# Side-chain preferences of an antibody Fv against a DUF4926 domain

A site that mixes exposed nonpolar side chains, backbone groups and charges of both signs poses a chemical problem: a binder must cover the greasy parts without leaving buried polar groups unpaired. Here the site lies mainly on the strands and loops of a DUF4926 domain-containing protein from Cytophagales, and the binder is an antibody Fv. Every ranking derives from a prediction of the interface, so structures and outcomes alike are computed, not measured.

Target: MYKEGDLVAIVKDLPEKELVRGHVGTIAFMYNDGGLYEVEFINAIGETVAVATLSESEILAVQPQNAILHVANVSTNTV

Starting Fv: VH: QITLKESGPTLVKPTQTLTLTCTFSGFPFDDSELFLSWIRQPPGKALEWLASIFHEDHKRYNPSLKSRLTVTKDTSKNQVVLTMTNMDPVDTATYYCARLYSYAFDYWGQGTLVTVSS VL: DIQMTQSPSSLSTSVGDRVTITCRASQDIIKYVAWYQQKPGKAPKLLIYDASKLQSGVASRFSGSGSGTDFTFTISSLQPEDVATYFCQQDFYGLATFGQGTKLEIK

Backbone model:
């Protein structure tokens, strides 16, 4: 179970949001009884690049010291 | 083929409880980006979102109406049910069932007009 | 909750004209805005999602742009069948809100 502010990683690809397994985000909102979350994904300079609704089974807890940076997309344009 | 259909009473007296049923078909209700939602539109006015429900029973309610709203589902019947208590003439509106997919309402029912009057 | 301020509230223009409608969110919603068309007595129809993506089966004269708080919906060349009310919507963090609508008429 996660709470707002927790660091998590997506465990599946979500190509419609340009997210891949291993992308790190922060729990921005927890639905009523837990188990469903709004997760805010950030790039290395701290900009939010996507938000997704993810179930508990689609995310894993991340310890910051264990997070390895991952390139989201190689693109000339950003949101 | 994705369909949503609202059913329930079209006339309700003030203070009564409104119960509306949405019957849906043509898609599995098991995606993490997918909610079923209730939205209303008073005649000539803007749309107002009421409630959304997820297949694992997570729910969201319009904060201004939360004390009056309950949304439930019956997956064996492909139904979502909205209950709204203490109806008032200002609640007269067309009530829609809609599918929320990845932050947009991509499929809508035809809507049902509910009139609240003595 | 996030307010969506839409302008203009009504618009009367000629067939073939370019139509522009704007929507401002009260806080940053990145790109998560949708645009709808609604004809009298009908349910809304999704036209644009994620600010700029065209819904399947929607004519290419419809487009959207913007990010952050300011969003624009455009009809490149108005057709007679485009007479309707248009509105924007957001569902950031599961609390959906809608713009008040723009009534589009031909004349």
């Amino acid at each position: 179970m996660y709470k707002e502010g927790d660091l998590v990683a997506i465990v599946k690809d979500l190509p419609e949001k340009e997210l891949v397994r291993g992308h790190v985000g922060t729990i921005a909102f927890m639905y009523n009884d837990g188990g469903l979350y709004e997760v805010e994904f950030i790039n290395a300079i701290g900009e939010t690049v996507a938000v997704a609704t993810l179930s508990e089974s689609e995310i894993l807890a991340v310890q910051p010291q264990n997070a390895i940076l991952h390139v989201a997309n190689v693109s000339t344009n950003t949101v | 083929q994705i369909t949503l259909k609202e059913s329930g009473p079209t006339l309700v007296k003030p203070t009564q409880t409104l119960t509306l049923t949405c019957t849906f078909s043509g898609f599995p209700f098991d995606d993490s980006e997918l909610f079923l939602s209730w939205i209303r539109q008073p005649p000539g006015k803007a749309l107002e979102w009421l409630a959304s429900i997820f297949h694992e029973d997570h729910k969201r309610y319009n904060p201004s109406l939360k004390s009056r709203l309950t949304v439930t589902k019956d997956t064996s019947k492909n139904q979502v049910v909205l209950t709204m208590t203490n109806m008032d003439p200002v609640d007269t509106a067309t009530y829609y069932c809609a599918r929320l997919y990845s932050y947009a309402f991509d499929y809508w029912g035809q809507g049902t007009l509910v009139t609240v009057s003595s | 909750d996030i307010q969506m301020t839409q302008s203009p509230s009504s618009l009367s223009t000629s067939v073939g004209d370019r139509v522009t409608i704007t929507c401002r969110a009260s806080q940053d919603i990145i790109k998560y805005v949708a645009w709808y068309q609604q004809k009298p007595g009908k349910a809304p129809k999704l036209l644009i999602y994620d600010a700029s993506k065209l819904q399947s089966g929607v004519a290419s004269r419809f487009s959207g742009s913007g990010s952050g708080t300011d969003f624009t919906f455009t009809i490149s060349s108005l057709q007679p069948e485009d007479v309707a009310t248009y509105f924007c919507q957001q569902d950031f963090y599961g609390l959906a809100t809608f713009g008040q609508g723009t009534k589009l008429e031909i004349k």

Binder residues carry H: (heavy) or L: (light), and target residues have no prefix. Numbering is sequential along each chain. Each variant is compared with the parent, the best design up to that point.

## CDR-H2 and CDR-L1

The first variant combines H:K59T and L:Y32I. The backbone of H:Lys59 hydrogen-bonds to Asn32, while L:Tyr32 rests against Ala50 and Val51 and hydrogen-bonds to the Val51 backbone. The pair ranks lower. No reliable bound arrangement emerges, so contacts cannot explain the drop or assign it to either swap.

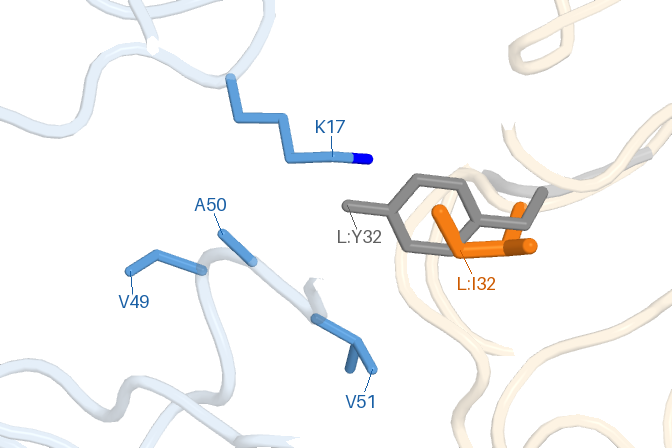
L:Y32I near Lys17, Ala50 and Val51, with the old side chain gray, the new one orange and target residues blue. Dashes in these pictures mark polar contacts in a single prediction; some don't hold up in repeat predictions, and the text doesn't count them.

H:H58Y replaces a histidine that touches Tyr31, Gly35 and Leu36 and hydrogen-bonds to the Gly34 backbone. The ranking is essentially unchanged, and the parent stays. Tyrosine lies against Asn32, Gly35 and Leu36 without that bond, suggesting that either ring covers this patch adequately.

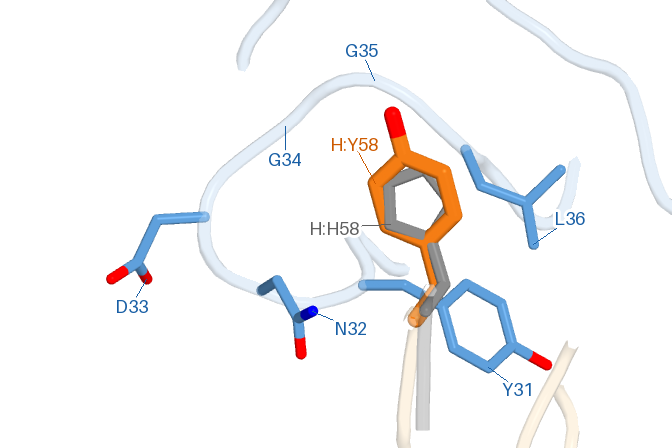
H:H58Y beside Tyr31, Asn32, Gly34, Gly35 and Leu36.

## CDR-L3 over Val51 and Glu38

L:F92L exchanges an aromatic ring lying on Val51 for a smaller, branched hydrocarbon. This variant ranks far higher and becomes the parent. Leucine still meets Val51, and the contact changes occur elsewhere: H:Glu33 gains a salt bridge with Lys17 and contact with Ala52, and H:Ser32 bonds to Lys12, while some packing against Tyr31 and Ala28 disappears. Less bulk may let the whole Fv settle more favorably.

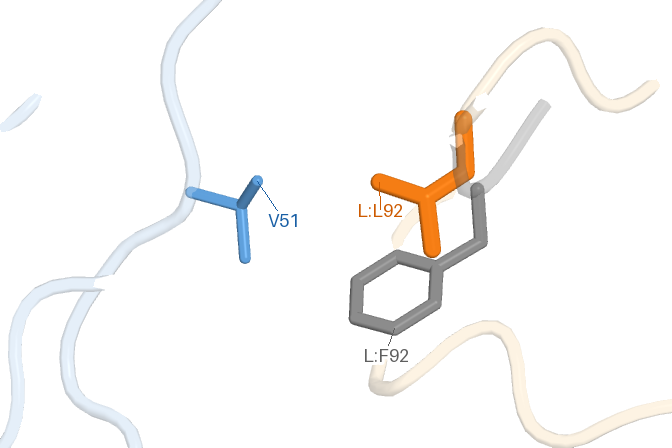
L:F92L next to Val51.

L:D91A and L:Y93F come together. L:Asp91 has no persistent target contact, and L:Tyr93 leans on Phe29 and Glu38. The combination ranks higher, and both swaps are carried forward. L:Ala91 likewise has no steady partner, whereas L:Phe93 keeps the packing and adds a backbone hydrogen bond to Glu38. Shedding a carboxylate and a hydroxyl may make this loop easier to bury near an acidic residue, although neither swap is tested alone.

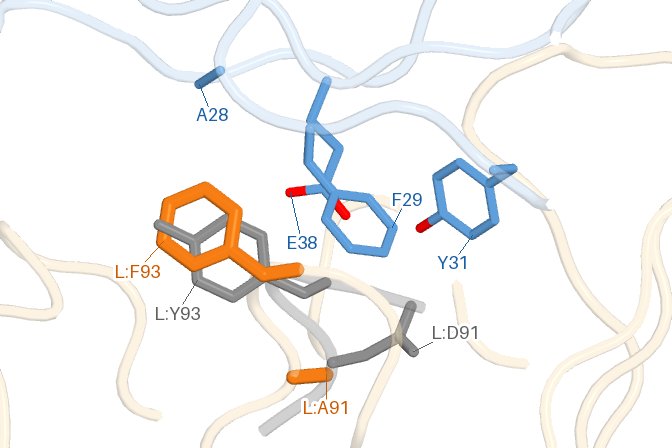
L:Y93F and L:D91A with Ala28, Phe29, Tyr31 and Glu38.

## Around Val51, Lys17 and Leu36

H:Y103K and L:Y32W replace two tyrosines. H:Tyr103, in CDR-H3, contacts Glu38 and Val51 and hydrogen-bonds to Glu38 and to both side chain and backbone of Thr53. L:Tyr32 covers Ala50 and Val51 and bonds to the latter's backbone. The result ranks far lower. Lysine forms a salt bridge with Glu38 and still reaches Val51 and Thr53, and tryptophan extends to Thr48. However, the bonds to the Val51 and Thr53 backbones vanish, as do those from the CDR-L3 backbone to Glu38. These joint losses probably outweigh the new charge pair.

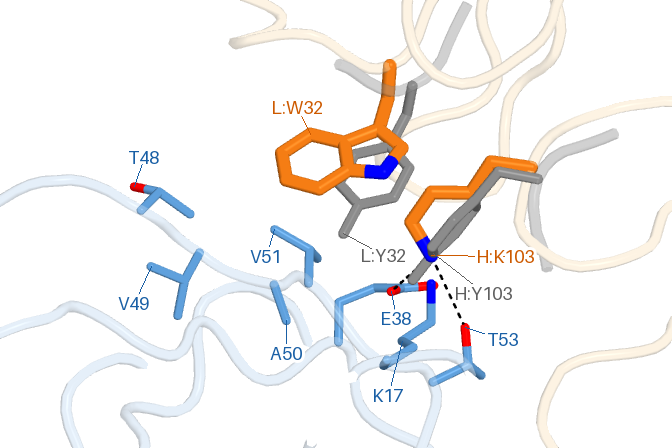
H:Y103K and L:Y32W among Glu38, Thr48, Ala50, Val51 and Thr53.

The next variant pairs H:F54N with H:S102T, altering a ring on Leu36 and a serine hydrogen-bonded to Lys17. It ranks lower. Asparagine only grazes Leu36, threonine scarcely reaches Lys17, and the salt bridge from H:Glu33 to Lys17 is lost. Reduced nonpolar cover, disturbed pairing of the lysine, or both could be responsible.

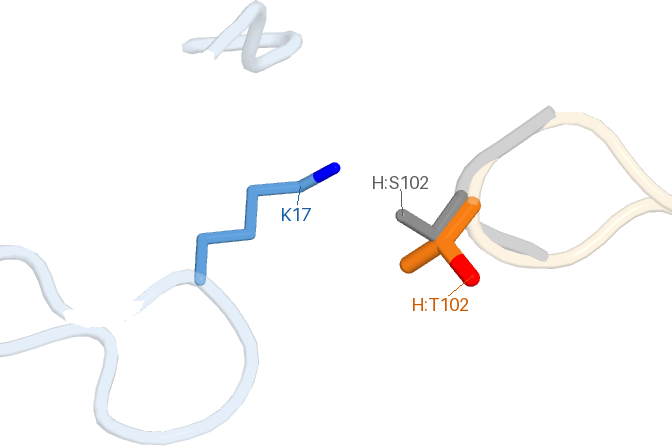
H:S102T beside Lys17.

L:Y32R alone puts a positive charge in place of the ring on Ala50 and Val51. The variant ranks far below the parent. Arginine preserves the bond to the Val51 backbone but loses the packing and sits close to the similarly charged Lys17. The hydrogen bond by itself appears insufficient.

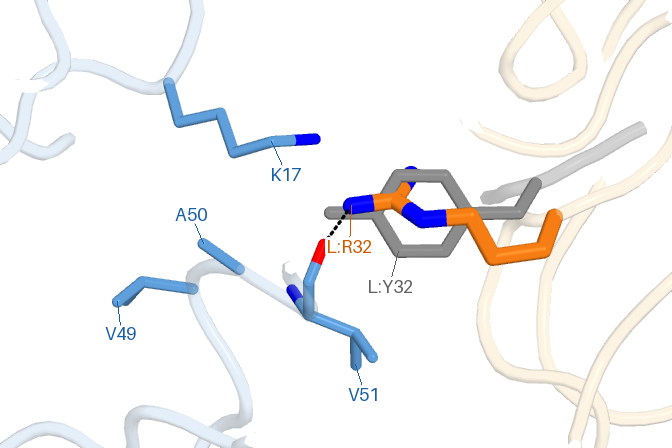
L:Y32R with Lys17, Val49, Ala50 and Val51.

L:Y32D substitutes the opposite charge for that same ring. This too ranks far lower. Aspartate forms a salt bridge with Lys17, but H:Glu33 loses its own, and the position no longer engages Ala50 or Val51. Taken with arginine, this suggests that covering these small nonpolar residues matters more than adding either charge.

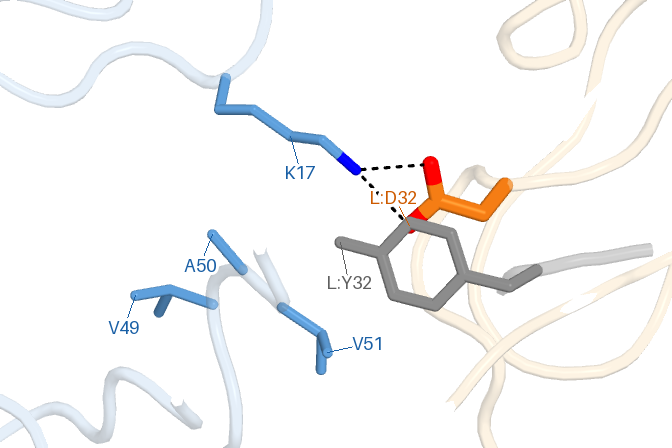
L:Y32D with Lys17, Val49, Ala50 and Val51.

H:F54N returns, now with H:H58L. Both original rings touch Leu36, and H:His58 also meets Tyr31 and Gly35. Together the swaps rank far lower. Asparagine again makes only marginal contact, and leucine retains just Leu36. Thinner coverage of this patch is a plausible cause, though each swap's share is unresolved.

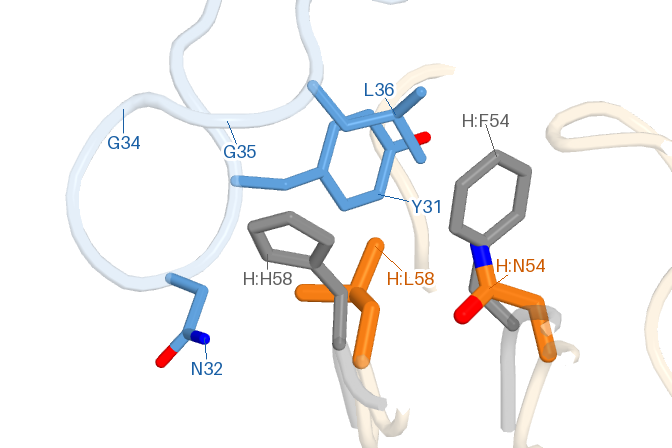
H:H58L and H:F54N around Tyr31, Gly35 and Leu36.

H:Y103D is combined with L:F93Y. H:Tyr103 links Glu38, Val51 and Thr53, while L:Phe93 touches Phe29 and Glu38 and bonds to the latter through its backbone. A lower ranking follows. Aspartate trades the tyrosine's contacts for a salt bridge with Lys17, which H:Glu33 again loses. L:Tyr93 contacts Ala28, Glu38 and Val51 without the backbone bond. Both positions thus give up a hydrogen bond to Glu38, and either may contribute.

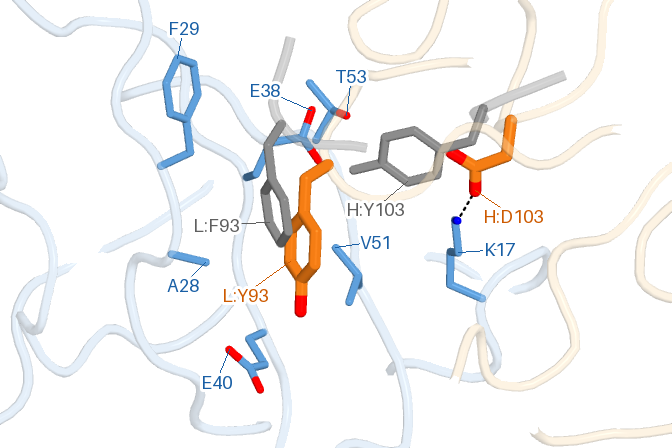
L:F93Y and H:Y103D with Lys17, Ala28, Phe29, Glu38, Val51 and Thr53.

H:F54H changes the phenyl ring on Leu36 to a smaller, more polar imidazole. It ranks higher and becomes the parent. Histidine keeps the Leu36 contact, and H:Glu33 gains contact with Thr53. A ring may preserve packing that asparagine cannot supply, but these small changes do not clearly explain the advantage over phenylalanine.

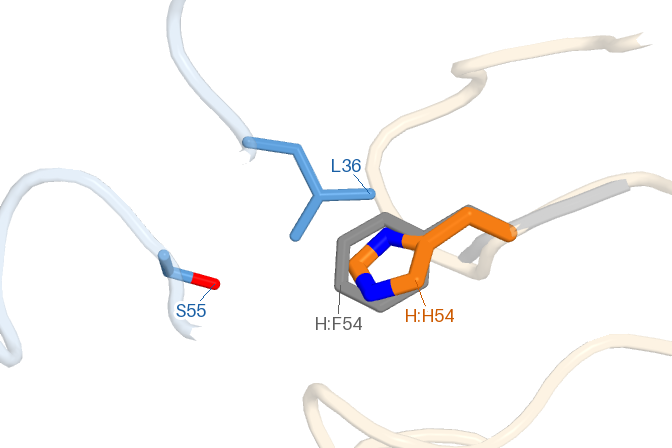
H:F54H near Leu36 and Ser55.

## CDR-H1 beside Glu58

H:S32R lengthens a serine that touches Leu54 and hydrogen-bonds to Glu58 and the Thr53 backbone. The swap ranks far lower. Arginine keeps those partners and forms salt bridges with Glu16 and Glu58, but it also approaches Lys12, and H:Glu33 loses contact with Ala52. Repulsion and the cost of confining a long, charged side chain may exceed the gains.

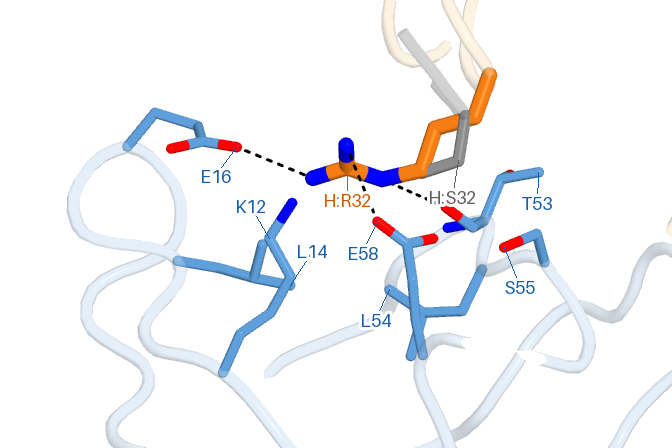
H:S32R among Lys12, Glu16, Thr53, Leu54 and Glu58.

## The CDR3 loops at Glu38 and Thr53

L:G94N adds a side chain to a glycine whose backbone bonds to Glu38. The variant ranks about level with the parent and is not retained. Asparagine hydrogen-bonds to Tyr31, Glu38 and Thr53, while H:Tyr103 loses its bond to the Thr53 backbone and L:Phe93 its bond to Glu38. Gains and losses seem to cancel.

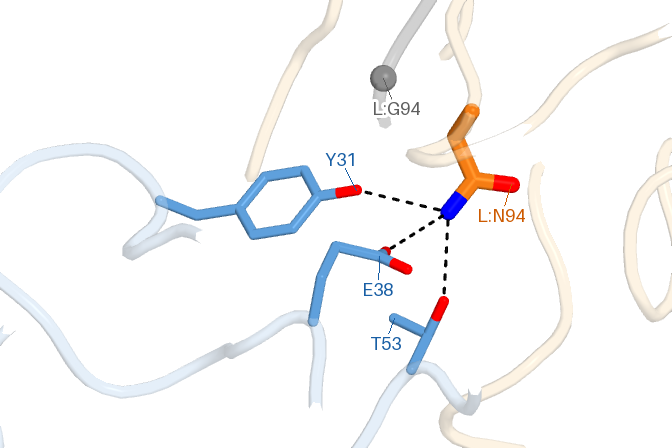
L:G94N near Tyr31, Glu38 and Thr53, with the parent overlaid on the new pose.

L:G94W places an indole at the same Glu38-bonded glycine. Here the ranking is far lower. Tryptophan bonds to the same residues as asparagine and presses against Tyr31 and Thr53, both of which H:Phe35 ceases to touch. H:Tyr103 again loses its bond to the Thr53 backbone. The large ring probably crowds out existing heavy-chain contacts.

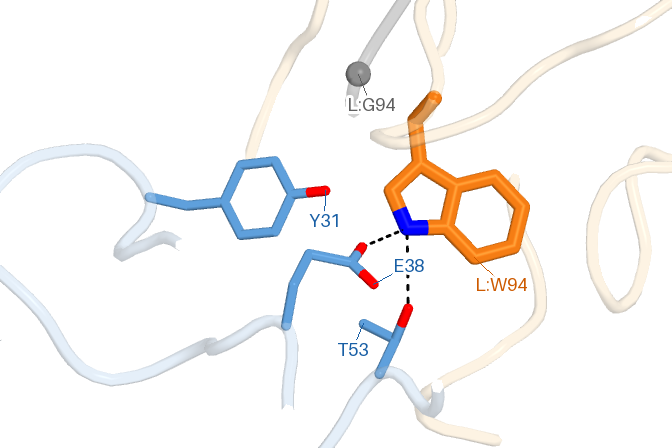
L:G94W near Tyr31, Glu38 and Thr53, with the parent overlaid on the new pose.

H:Y103L removes the ring and hydroxyl from the residue that engages Glu38, Val51 and Thr53. It ranks lower. Leucine merely brushes Glu38, and the L:Gly94 backbone bond to Glu38 also disappears. Nonpolar bulk alone apparently cannot replace tyrosine's reach and hydrogen bonding.

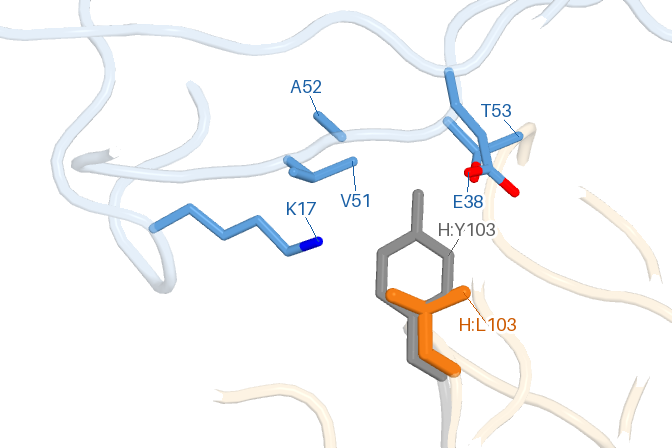
H:Y103L with Lys17, Glu38, Val51, Ala52 and Thr53.

## The whole interface

The best design carries L:F92L, L:D91A, L:Y93F and H:F54H. It ranks far higher than the start, and its interface is predicted with confidence.

Final Fv: VH: QITLKESGPTLVKPTQTLTLTCTFSGFPFDDSELFLSWIRQPPGKALEWLASIHHEDHKRYNPSLKSRLTVTKDTSKNQVVLTMTNMDPVDTATYYCARLYSYAFDYWGQGTLVTVSS VL: DIQMTQSPSSLSTSVGDRVTITCRASQDIIKYVAWYQQKPGKAPKLLIYDASKLQSGVASRFSGSGSGTDFTFTISSLQPEDVATYFCQQALFGLATFGQGTKLEIK

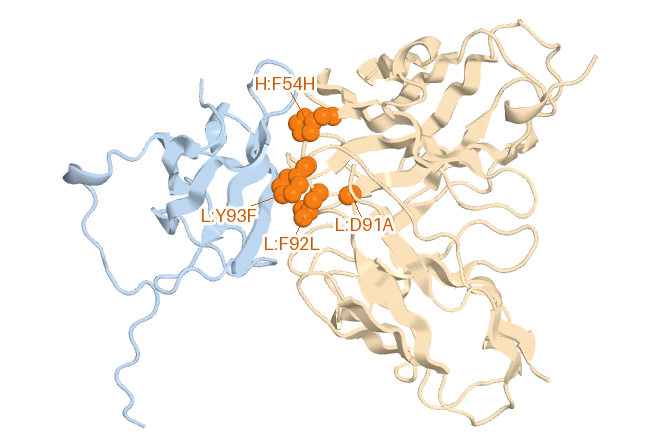
The final complex, with the target pale blue, the binder pale orange and side chains that differ from the start as orange spheres.

The predictions favor tyrosines that combine packing with hydrogen bonds: H:Tyr103 at Glu38 and Thr53, and L:Tyr32 at Val51. In CDR-L3 they prefer L:Leu92 to phenylalanine and favor the nonpolar pair L:Ala91 and L:Phe93, while L:Gly94 tolerates asparagine but not tryptophan. Rings suit the Leu36 patch, with histidine preferred at H:54 and either histidine or tyrosine at H:58. Small polar H:Ser32 and H:Ser102, along with H:Glu33, supply partners for Glu58 and Lys17.

For predicted binding, the changes to avoid are charge at L:32, arginine at H:32 and loss of the H:103 tyrosine. Across these variants, a new salt bridge or hydrogen bond at the swapped position does not by itself predict a gain, particularly when existing contacts are displaced.